The target is a biotin attachment protein from Burkholderiales, possibly a single domain of it.

Target sequence: MKSICAIVSGRVIQCLRLEGDQVQPGDEVLKIESMKMEIPVETEISGCIAKWLVKEGDDVQEGQVVAELS

Starting antibody Fv, with each chain numbered sequentially: VH: EVQLVESGGGVVQPGRSLRLSCAASGFTFSDYYMHWVRQAPGKGPEWVAVIRWDGGVTHSADSVKGRFTISRDNSFNTLYLQMNSLGPEDTAVYYCARDYDDIYSRLGGYGMGFWGQGTLVTVSS VL: QSVLTQPPSVSGAPGQRVTISCTGSSSKIVKDVRVHWYQQLPGRAPKLLIFDNNKRPSGVPDRFSGSKSGTSASLAITGLQTEDEAYYYCQSVDLSRQTVVFGGGTKVTVL

Co-folded model of the target and the binder:
Amino acid sequence: MKSICAIVSGRVIQCLRLEGDQVQPGDEVLKIESMKMEIPVETEISGCIAKWLVKEGDDVQEGQVVAELS
Amino acid sequence: EVQLVESGGGVVQPGRSLRLSCAASGFTFSDYYMHWVRQAPGKGPEWVAVIRWDGGVTHSADSVKGRFTISRDNSFNTLYLQMNSLGPEDTAVYYCARDYDDIYSRLGGYGMGFWGQGTLVTVSS
Amino acid sequence: QSVLTQPPSVSGAPGQRVTISCTGSSSKIVKDVRVHWYQQLPGRAPKLLIFDNNKRPSGVPDRFSGSKSGTSASLAITGLQTEDEAYYYCQSVDLSRQTVVFGGGTKVTVL
């Protein structure tokens, strides 16, 4: 199971991709608000977004899995 | 005009507690993040803590985490800092500061737009 | 360990240009880190001088300017005047510690 993790603790502002979207390394997939800063999360791996585990407004911790890739 | 007036400083022995207050006026207090920033004699500023406009989110410096608690009362336009287990390293002027953005502004990161005059805390045996 | 490094002092004659650097540790995960600058006159609270890297609050003369590239920022004072003699601090955030960080400060001396 391949996954994407939050790179900082914060609150999810926006999921930038839909389930089913193909992503490549460096693609921005999520925006997190941390310390009043908008921080993009990039995938480090390629794949298809199989499942979002978080939604807009959710609090996340650094290292938390936010999406599963297929 | 924006005014921030700190009070509650004084001389205390190590291990004791103090509670600082900051009275705010001249703006809609409940629209702003608020900060405490301290400055030891001869040193630069050290950020202590921040609280969101609704009181629902706080962050604090590692040096004070677990000992200091930031809080606010929007009904009385007052910011607080509860300081427990004080040591000599906590000796400083403590400033109340308003973030430069309100809740309607874009996310631009924390910055201290307005500062009070400060209140001196001295921890001395 | 995240630190904002400033030179401890800079000096210039009246009318000259001085610059103050502010350099932080690199953060590969942050693309838009904002830097603010404060002026502190002796015996006074710090005052916001530059915000959002390069913007001046109302009342700050245009001889003060800021710039930023990556994790390094610079404050420039042109047309240096005797009243500019003060301490100057940069400030940003440390996202991994979730803290606000000030630089150590730079004393500007007018010769």
């Amino acid at each position: 199971m391949k996954s994407i993790c939050a790179i900082v603790s914060g609150r999810v502002i926006q999921c930038l991709r839909l389930e089913g979207d193909q992503v490549q390394p460096g693609d921005e997939v999520l925006k997190i608000e941390s310390m009043k800063m908008e921080i993009p999360v990039e995938t480090e791996i390629s794949g298809c977004i199989a499942k979002w585990l978080v939604k807009e407004g959710d609090d996340v911790q650094e290292g938390q899995v936010v999406a599963e890739l297929s | 005009e924006v005014q921030l007036v700190e009070s509650g400083g004084g001389v205390v022995q190590p291990g004791r507690s103090l509670r600082l207050s900051c009275a705010a006026s001249g703006f809609t207090f409940s629209d702003y993040y608020m900060h405490w920033v301290r400055q030891a004699p001869g040193k630069g500023p050290e950020w202590v803590a921040v609280i969101r406009w609704d009181g629902g989110v706080t962050h604090s410096a590692d040096s004070v985490k677990g000992r200091f608690t930031i809080s606010r009362d929007n009904s009385f336009n007052t910011l607080y800092l509860q300081m427990n287990s004080l040591g000599p390293e906590d000796t400083a002027v403590y400033y109340c500061a308003r973030d430069y953005d309100d809740i309607y502004s874009r996310l631009g990161g924390y910055g201290m737009g307005f500062w009070g005059q400060g209140t001196l805390v001295t921890v001395s045996s | 360990q995240s630190v904002l490094t400033q030179p401890p002092s800079v000096s210039g004659a009246p009318g000259q240009r001085v610059t103050i650097s502010c350099t932080g540790s690199s953060s590969k995960i942050v693309k838009d880190v904002r830097v603010h600058w404060y002026q502190q006159l002796p015996g006074r609270a710090p005052k916001l001088l530059i915000f959002d890297n390069n913007k001046r609050p109302s009342g700050v003369p245009d001889r003060f300017s800021g710039s930023k590239s990556g994790t390094s920022a610079s404050l420039a004072i042109t047309g240096l005047q005797t009243e500019d003699e003060a301490y100057y601090y940069c400030q940003s955030v440390d996202l991994s510690r979730q803290t606000v960080v000030f630089g150590g400060g730079t004393k500007v001396t007018v010769l």

All structures and binding effects described here are computed predictions, not measurements.

## Variant 1: heavy Y33L

Heavy Y33L decreases predicted affinity. In the starting design, which serves as the first template, this CDR-H1 tyrosine lies against target K36. With leucine, the complex cannot be modelled reliably, so the new contacts are unknown. A broad aromatic ring may support the long lysine side chain better than a shorter, branched group can.

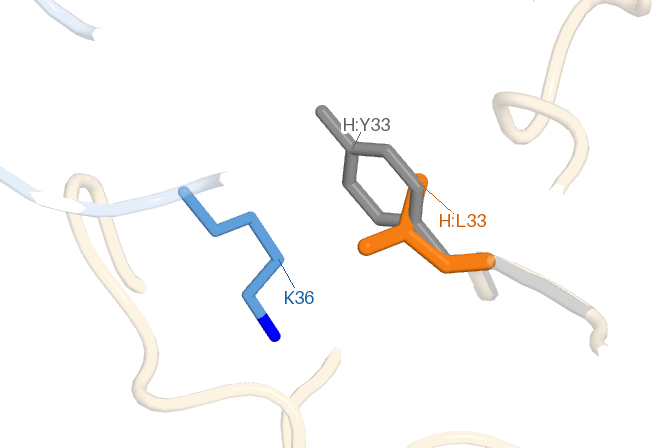
Heavy Y33L is laid onto the earlier pose beside target K36, with the old side chain in gray, the new one in orange and the target in blue. Only one of the repeated predictions is pictured each time, with dashes for its possible hydrogen bonds; the text follows the consensus of the predictions, so the two can differ.

## Variant 2: heavy H59Y/G108S

With heavy H59Y/G108S, predicted affinity is about unchanged. Tyrosine at 59 in CDR-H2 rests against target M35, as histidine does. In CDR-H3, G108 makes a backbone hydrogen bond with target K36, whereas serine only grazes that residue.

The light chain gains contacts with target I7, M35 and M37, but loses those with I39 and E42. These gains and losses may cancel, and the template stays as it is.

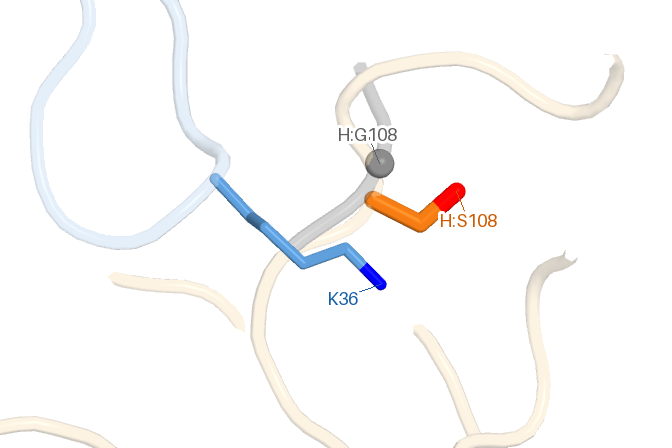
Heavy G108S is shown with target K36.

## Variant 3: heavy Y110S

Heavy Y110S leaves predicted affinity roughly where it was. The CDR-H3 tyrosine covers target M35 and K36, while serine has no lasting contact. The pose shifts, and heavy D99 and G109 lose their polar links to K36, as does light K31 to target E42.

In exchange, heavy Y33 hydrogen-bonds to target E33 and joins heavy V50 against M35. This rearrangement may make up for the missing ring. The mutation is not kept.

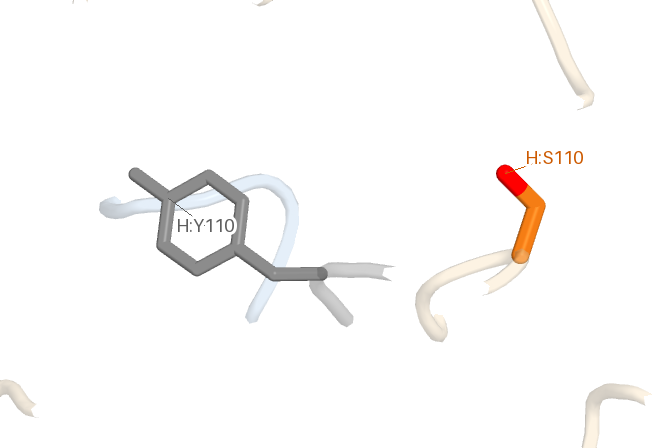
Heavy Y110S is shown with the old binder laid onto the new pose and no target residue near enough to draw.

## Variant 4: light K31R

Light K31R makes no appreciable difference to predicted affinity and is set aside. The CDR-L1 lysine forms salt bridges with target E28 and E42. Arginine keeps the positive charge but holds no consistent contact. Those bridges therefore seem to contribute little, as is common for charge pairs exposed to water.

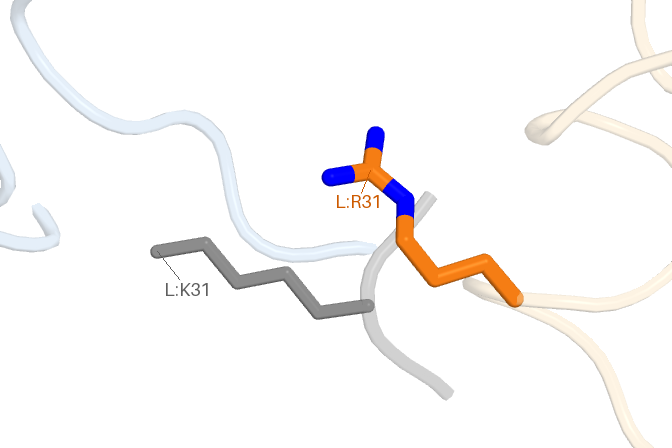
Light K31R is shown with the old binder laid onto the new pose, without any target residue in drawing range.

## Variant 5: heavy R52E and light L95F

Predicted affinity holds about level with heavy R52E and light L95F. Heavy R52 in CDR-H2 sits near the like charge of target R11. Glutamate removes that potential repulsion but finds no stable partner. In CDR-L3, phenylalanine meets the same largely hydrophobic patch as leucine: target V8, S34, M35, M37 and I39. Neither mutation adds an interaction, which may explain the result, and neither is carried forward.

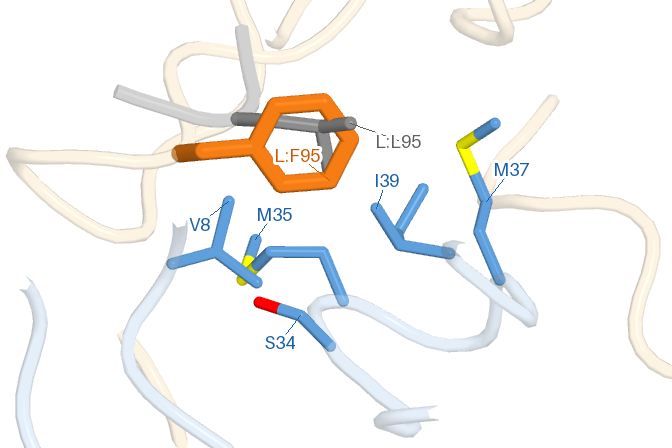
Light L95F is shown among target V8, S34, M35, M37 and I39.

## Variant 6: heavy V57I/Y110L

Heavy V57I/Y110L increases predicted affinity. V57 in CDR-H2 makes no lasting contact, while the longer isoleucine just reaches target S9, G10 and Q61. Leucine at 110 preserves the tyrosine's packing against target M35 and K36 and adds a backbone hydrogen bond with M35.

The pose shifts, letting heavy Y33 hydrogen-bond to target E33 and heavy R52 pair with target D59. Against that, heavy D54 approaches the like-charged D59, light K31 loses target E42, and light L95 leaves target S34 and M35. The heavy chain may be seated better overall, though this variant cannot divide the credit between its mutations. It becomes the template.

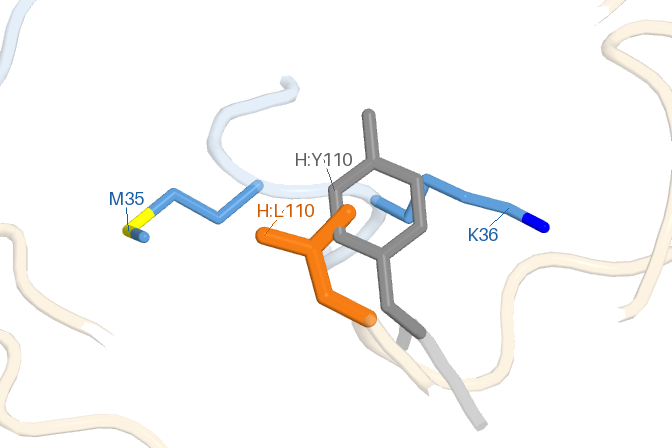
Heavy Y110L is shown beside target M35 and K36.

## Variant 7: light V33Y

Predicted affinity increases with light V33Y, which joins the template. Both valine and tyrosine at this CDR-L1 position contact target M37, and heavy D99 now also packs against target K36. The larger ring probably covers the methionine more fully, and aromatic faces interact favorably with methionine sulfur.

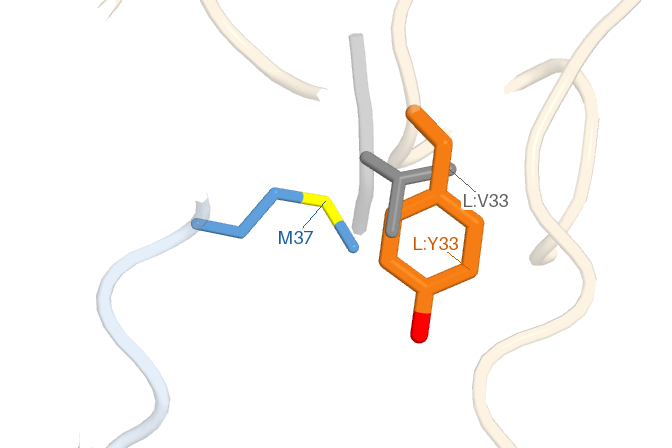
Light V33Y is shown against target M37.

## Variant 8: heavy I57P/D99T/R106H

Combining heavy I57P/D99T/R106H decreases predicted affinity. In the template, I57 now lies against target G10 and D59, and proline gives up that packing. Threonine at 99 still touches target K36 but cannot form the aspartate's salt bridge. R106 only skims target I13 and E38, whereas histidine there makes a hydrogen bond to K36 involving the backbone.

Heavy Y33 gains contact with target M35, but heavy D101 loses its hydrogen bond to K36, and light Q98 lets go of target V8 and S9. The losses at 57 and 99 are plausible causes, although neither is isolated here. The template is retained.

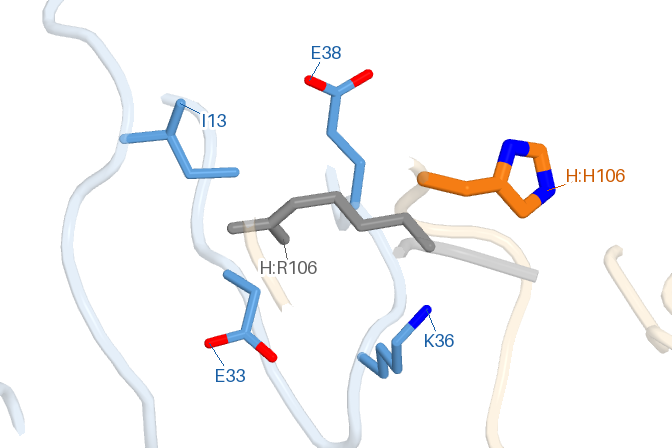
Heavy R106H is shown with target I13, E33, K36 and E38.

## Variant 9: heavy D101R and light L95F

Heavy D101R together with light L95F decreases predicted affinity sharply, and both are dropped. In the template, heavy D101 has a backbone-mediated hydrogen bond to target K36, and light L95 touches target I39. The variant yields no trustworthy complex.

Since L95F is tolerated in variant 5, suspicion falls on D101R, which replaces a negative charge near K36 with a bulky positive one. The template has changed since that comparison, however, so phenylalanine may share the blame.

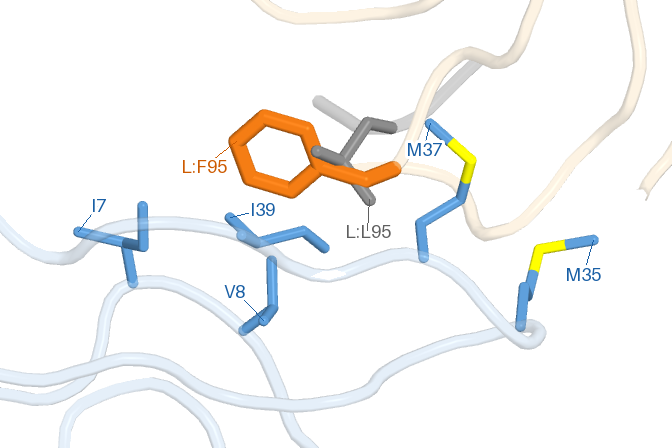
Light L95F is shown with target I7, V8, M35, M37 and I39.

## Variant 10: heavy Y100D

Heavy Y100D causes a large decrease in predicted affinity and is not adopted. The tyrosine has no persistent target contact, and aspartate merely brushes target K36. Its neighbors are affected, though: heavy D99 stops packing against K36, and heavy D101 loses its hydrogen bond to it. Heavy I57 picks up target S9.

The direct contacts do not explain so large an effect. Y100 may support the shape of CDR-H3, or another acid between D99 and D101 may strain the loop through repulsion.

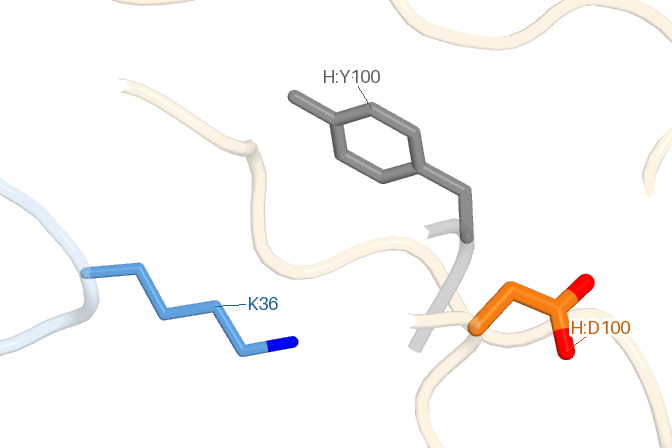
Heavy Y100D is shown near target K36.

## Variant 11: heavy I57V

Predicted affinity decreases when heavy I57V restores the original residue. Valine, shorter by a carbon, loses the packing against target G10 and D59. Light Q98 also loses its hold on target V8, S9 and E62, while heavy L107 regains contact with target E33 and K36, and heavy G108 with K36.

This single mutation shows that isoleucine matters in the present template, probably because it reaches a surface that neither valine nor proline engages. I57 stays.

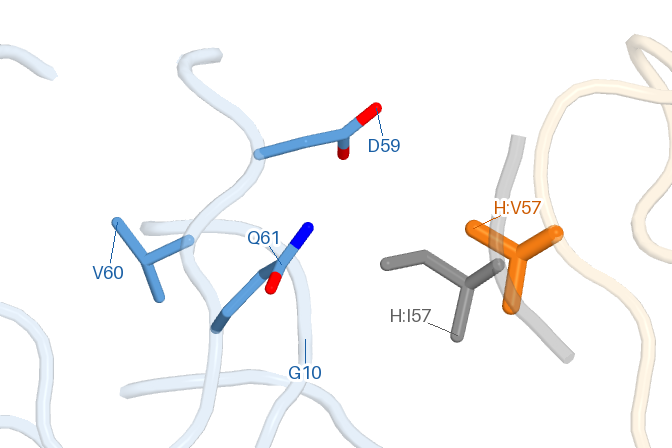
Heavy I57V is shown with target G10, D59, V60 and Q61.

## Variant 12: heavy R52Y/G109E and light T99S

Heavy R52Y/G109E with light T99S increases predicted affinity. Heavy R52 has mixed surroundings, pairing with target D59 while lying near the positive R11. Tyrosine removes the charge, packs against target E33, and hydrogen-bonds both to that glutamate and to the backbone of E33 and M35. Next door, heavy W53 now rests against R11.

Glutamate at heavy 109 trades the glycine's backbone bond with target K36 for packing against M37, and heavy D101 also loses its bond to K36. Light 99 only brushes target M35 as either threonine or serine. The network around Y52 is the likeliest source of the gain, but it is not tested alone. All three mutations enter the template.

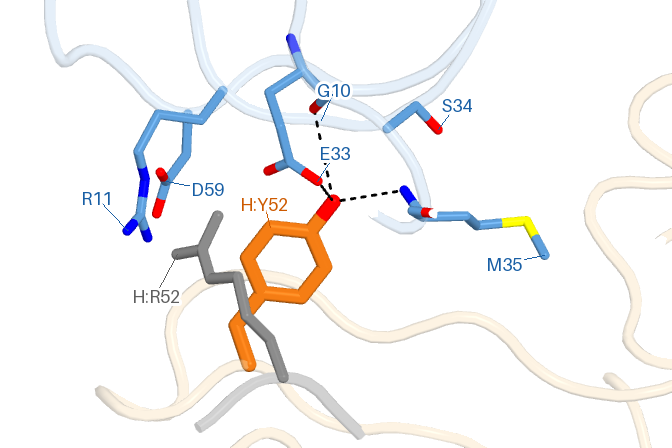
Heavy R52Y is shown among target G10, R11, E33, S34, M35 and D59.

## Variant 13: heavy D54Y/E109G

Heavy D54Y/E109G has little net effect on predicted affinity. D54 in CDR-H2 forms a salt bridge with target R11. Tyrosine instead lies against target R11 and D59 and hydrogen-bonds to D59.

Glycine at 109 gives up target M37 and recovers its backbone bond with K36. Heavy G108 and L110 also regain backbone bonds, with K36 and M35 respectively, and heavy I57 reaches R11. The two sets of interactions appear comparable, and the template is unchanged.

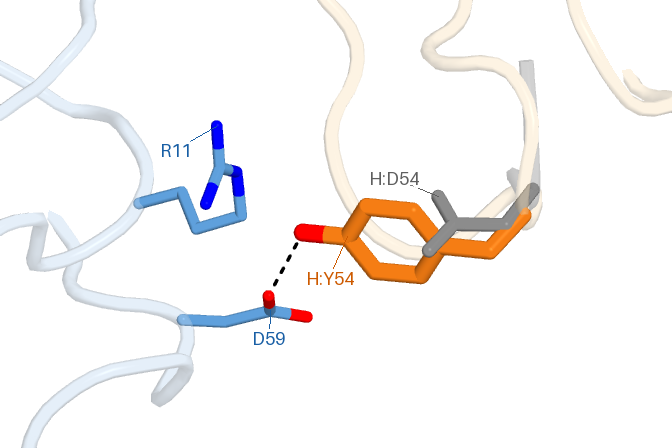
Heavy D54Y is shown with target R11 and D59.

## Variant 14: heavy D54T

With heavy D54T, predicted affinity decreases, so aspartate remains. Threonine loses the salt bridge to target R11 and makes only glancing contact with target D59. Light V93 also loses target M35, and light Q98 its hydrogen bond to the target S9 backbone. Threonine seems to lack both the charge to pair with R11 and the size to cover it.

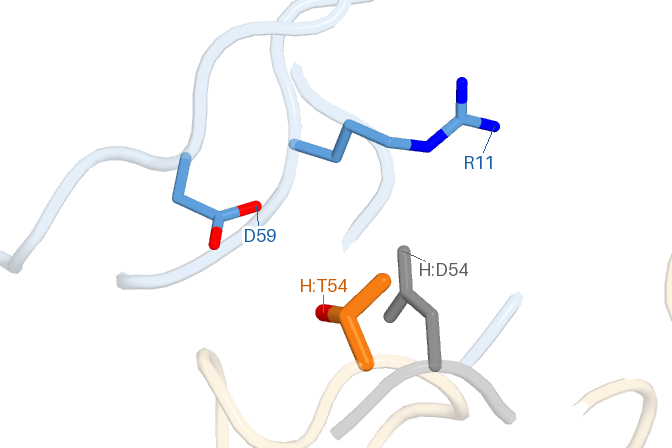
Heavy D54T is shown near target R11 and D59.

## Variant 15: heavy D54Y

On its own, heavy D54Y leaves predicted affinity essentially the same and is not taken forward. Packing against target R11 and D59, with a hydrogen bond to D59, again replaces the salt bridge and appears to compensate for it. Read alongside variant 13, this also suggests that glutamate and glycine are roughly interchangeable at heavy 109, at least when Y54 is present.

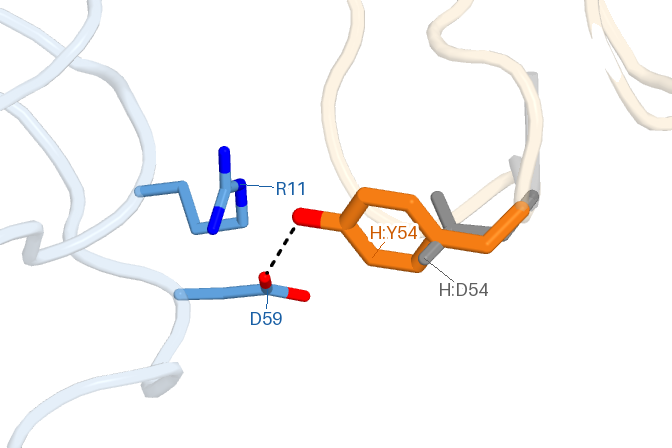
Heavy D54Y, as a single mutation, is shown beside target R11 and D59.

## The final design and what the predictions favor

The best design is variant 12, carrying heavy R52Y/V57I/G109E/Y110L and light V33Y/T99S. Its predicted affinity is far higher than that of the starting design, and its interface is modelled with confidence.

Final sequence: VH: EVQLVESGGGVVQPGRSLRLSCAASGFTFSDYYMHWVRQAPGKGPEWVAVIYWDGGITHSADSVKGRFTISRDNSFNTLYLQMNSLGPEDTAVYYCARDYDDIYSRLGELGMGFWGQGTLVTVSS VL: QSVLTQPPSVSGAPGQRVTISCTGSSSKIVKDYRVHWYQQLPGRAPKLLIFDNNKRPSGVPDRFSGSKSGTSASLAITGLQTEDEAYYYCQSVDLSRQSVVFGGGTKVTVL

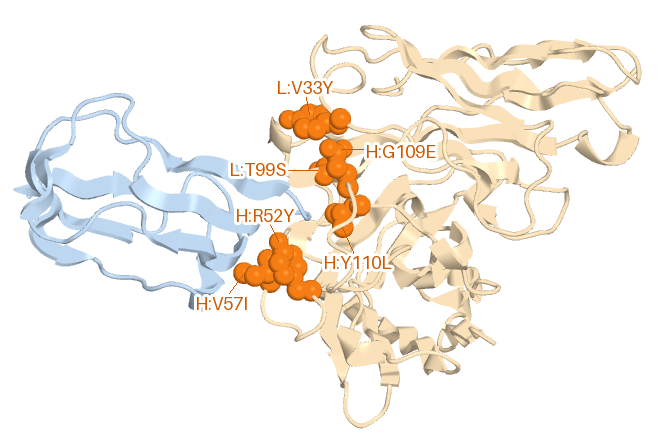
The whole final complex is shown with the target in pale blue, the binder in pale orange and the side chains that differ from the start as orange spheres.

The predictions favor a binder that surrounds the target's E33 to M37 segment. Target K36 is held by an aromatic ring at heavy 33 and an aspartate at heavy 99. Target E33 suits hydrogen-bonding tyrosines at heavy 33 and 52. The methionines take nonpolar and aromatic contacts: heavy H59, heavy L110 and light V93 for M35, and light Y33 with V93 for M37.

Around that core, the models prefer isoleucine at heavy 57 against target G10 and D59. Target R11 is met by heavy W53 and by either an aspartate or a tyrosine at heavy 54. Light L95 covers target I39, and light Q98 engages target V8, S9 and E62, with its S9 bond lost in several variants of lower predicted affinity.

The predictions argue against leucine at heavy 33, valine at heavy 57, threonine at heavy 54 and, less certainly, a positive charge at heavy 101. They also favor keeping heavy Y100: although it makes no lasting contact with the target, replacing it with aspartate is among the most damaging changes modelled.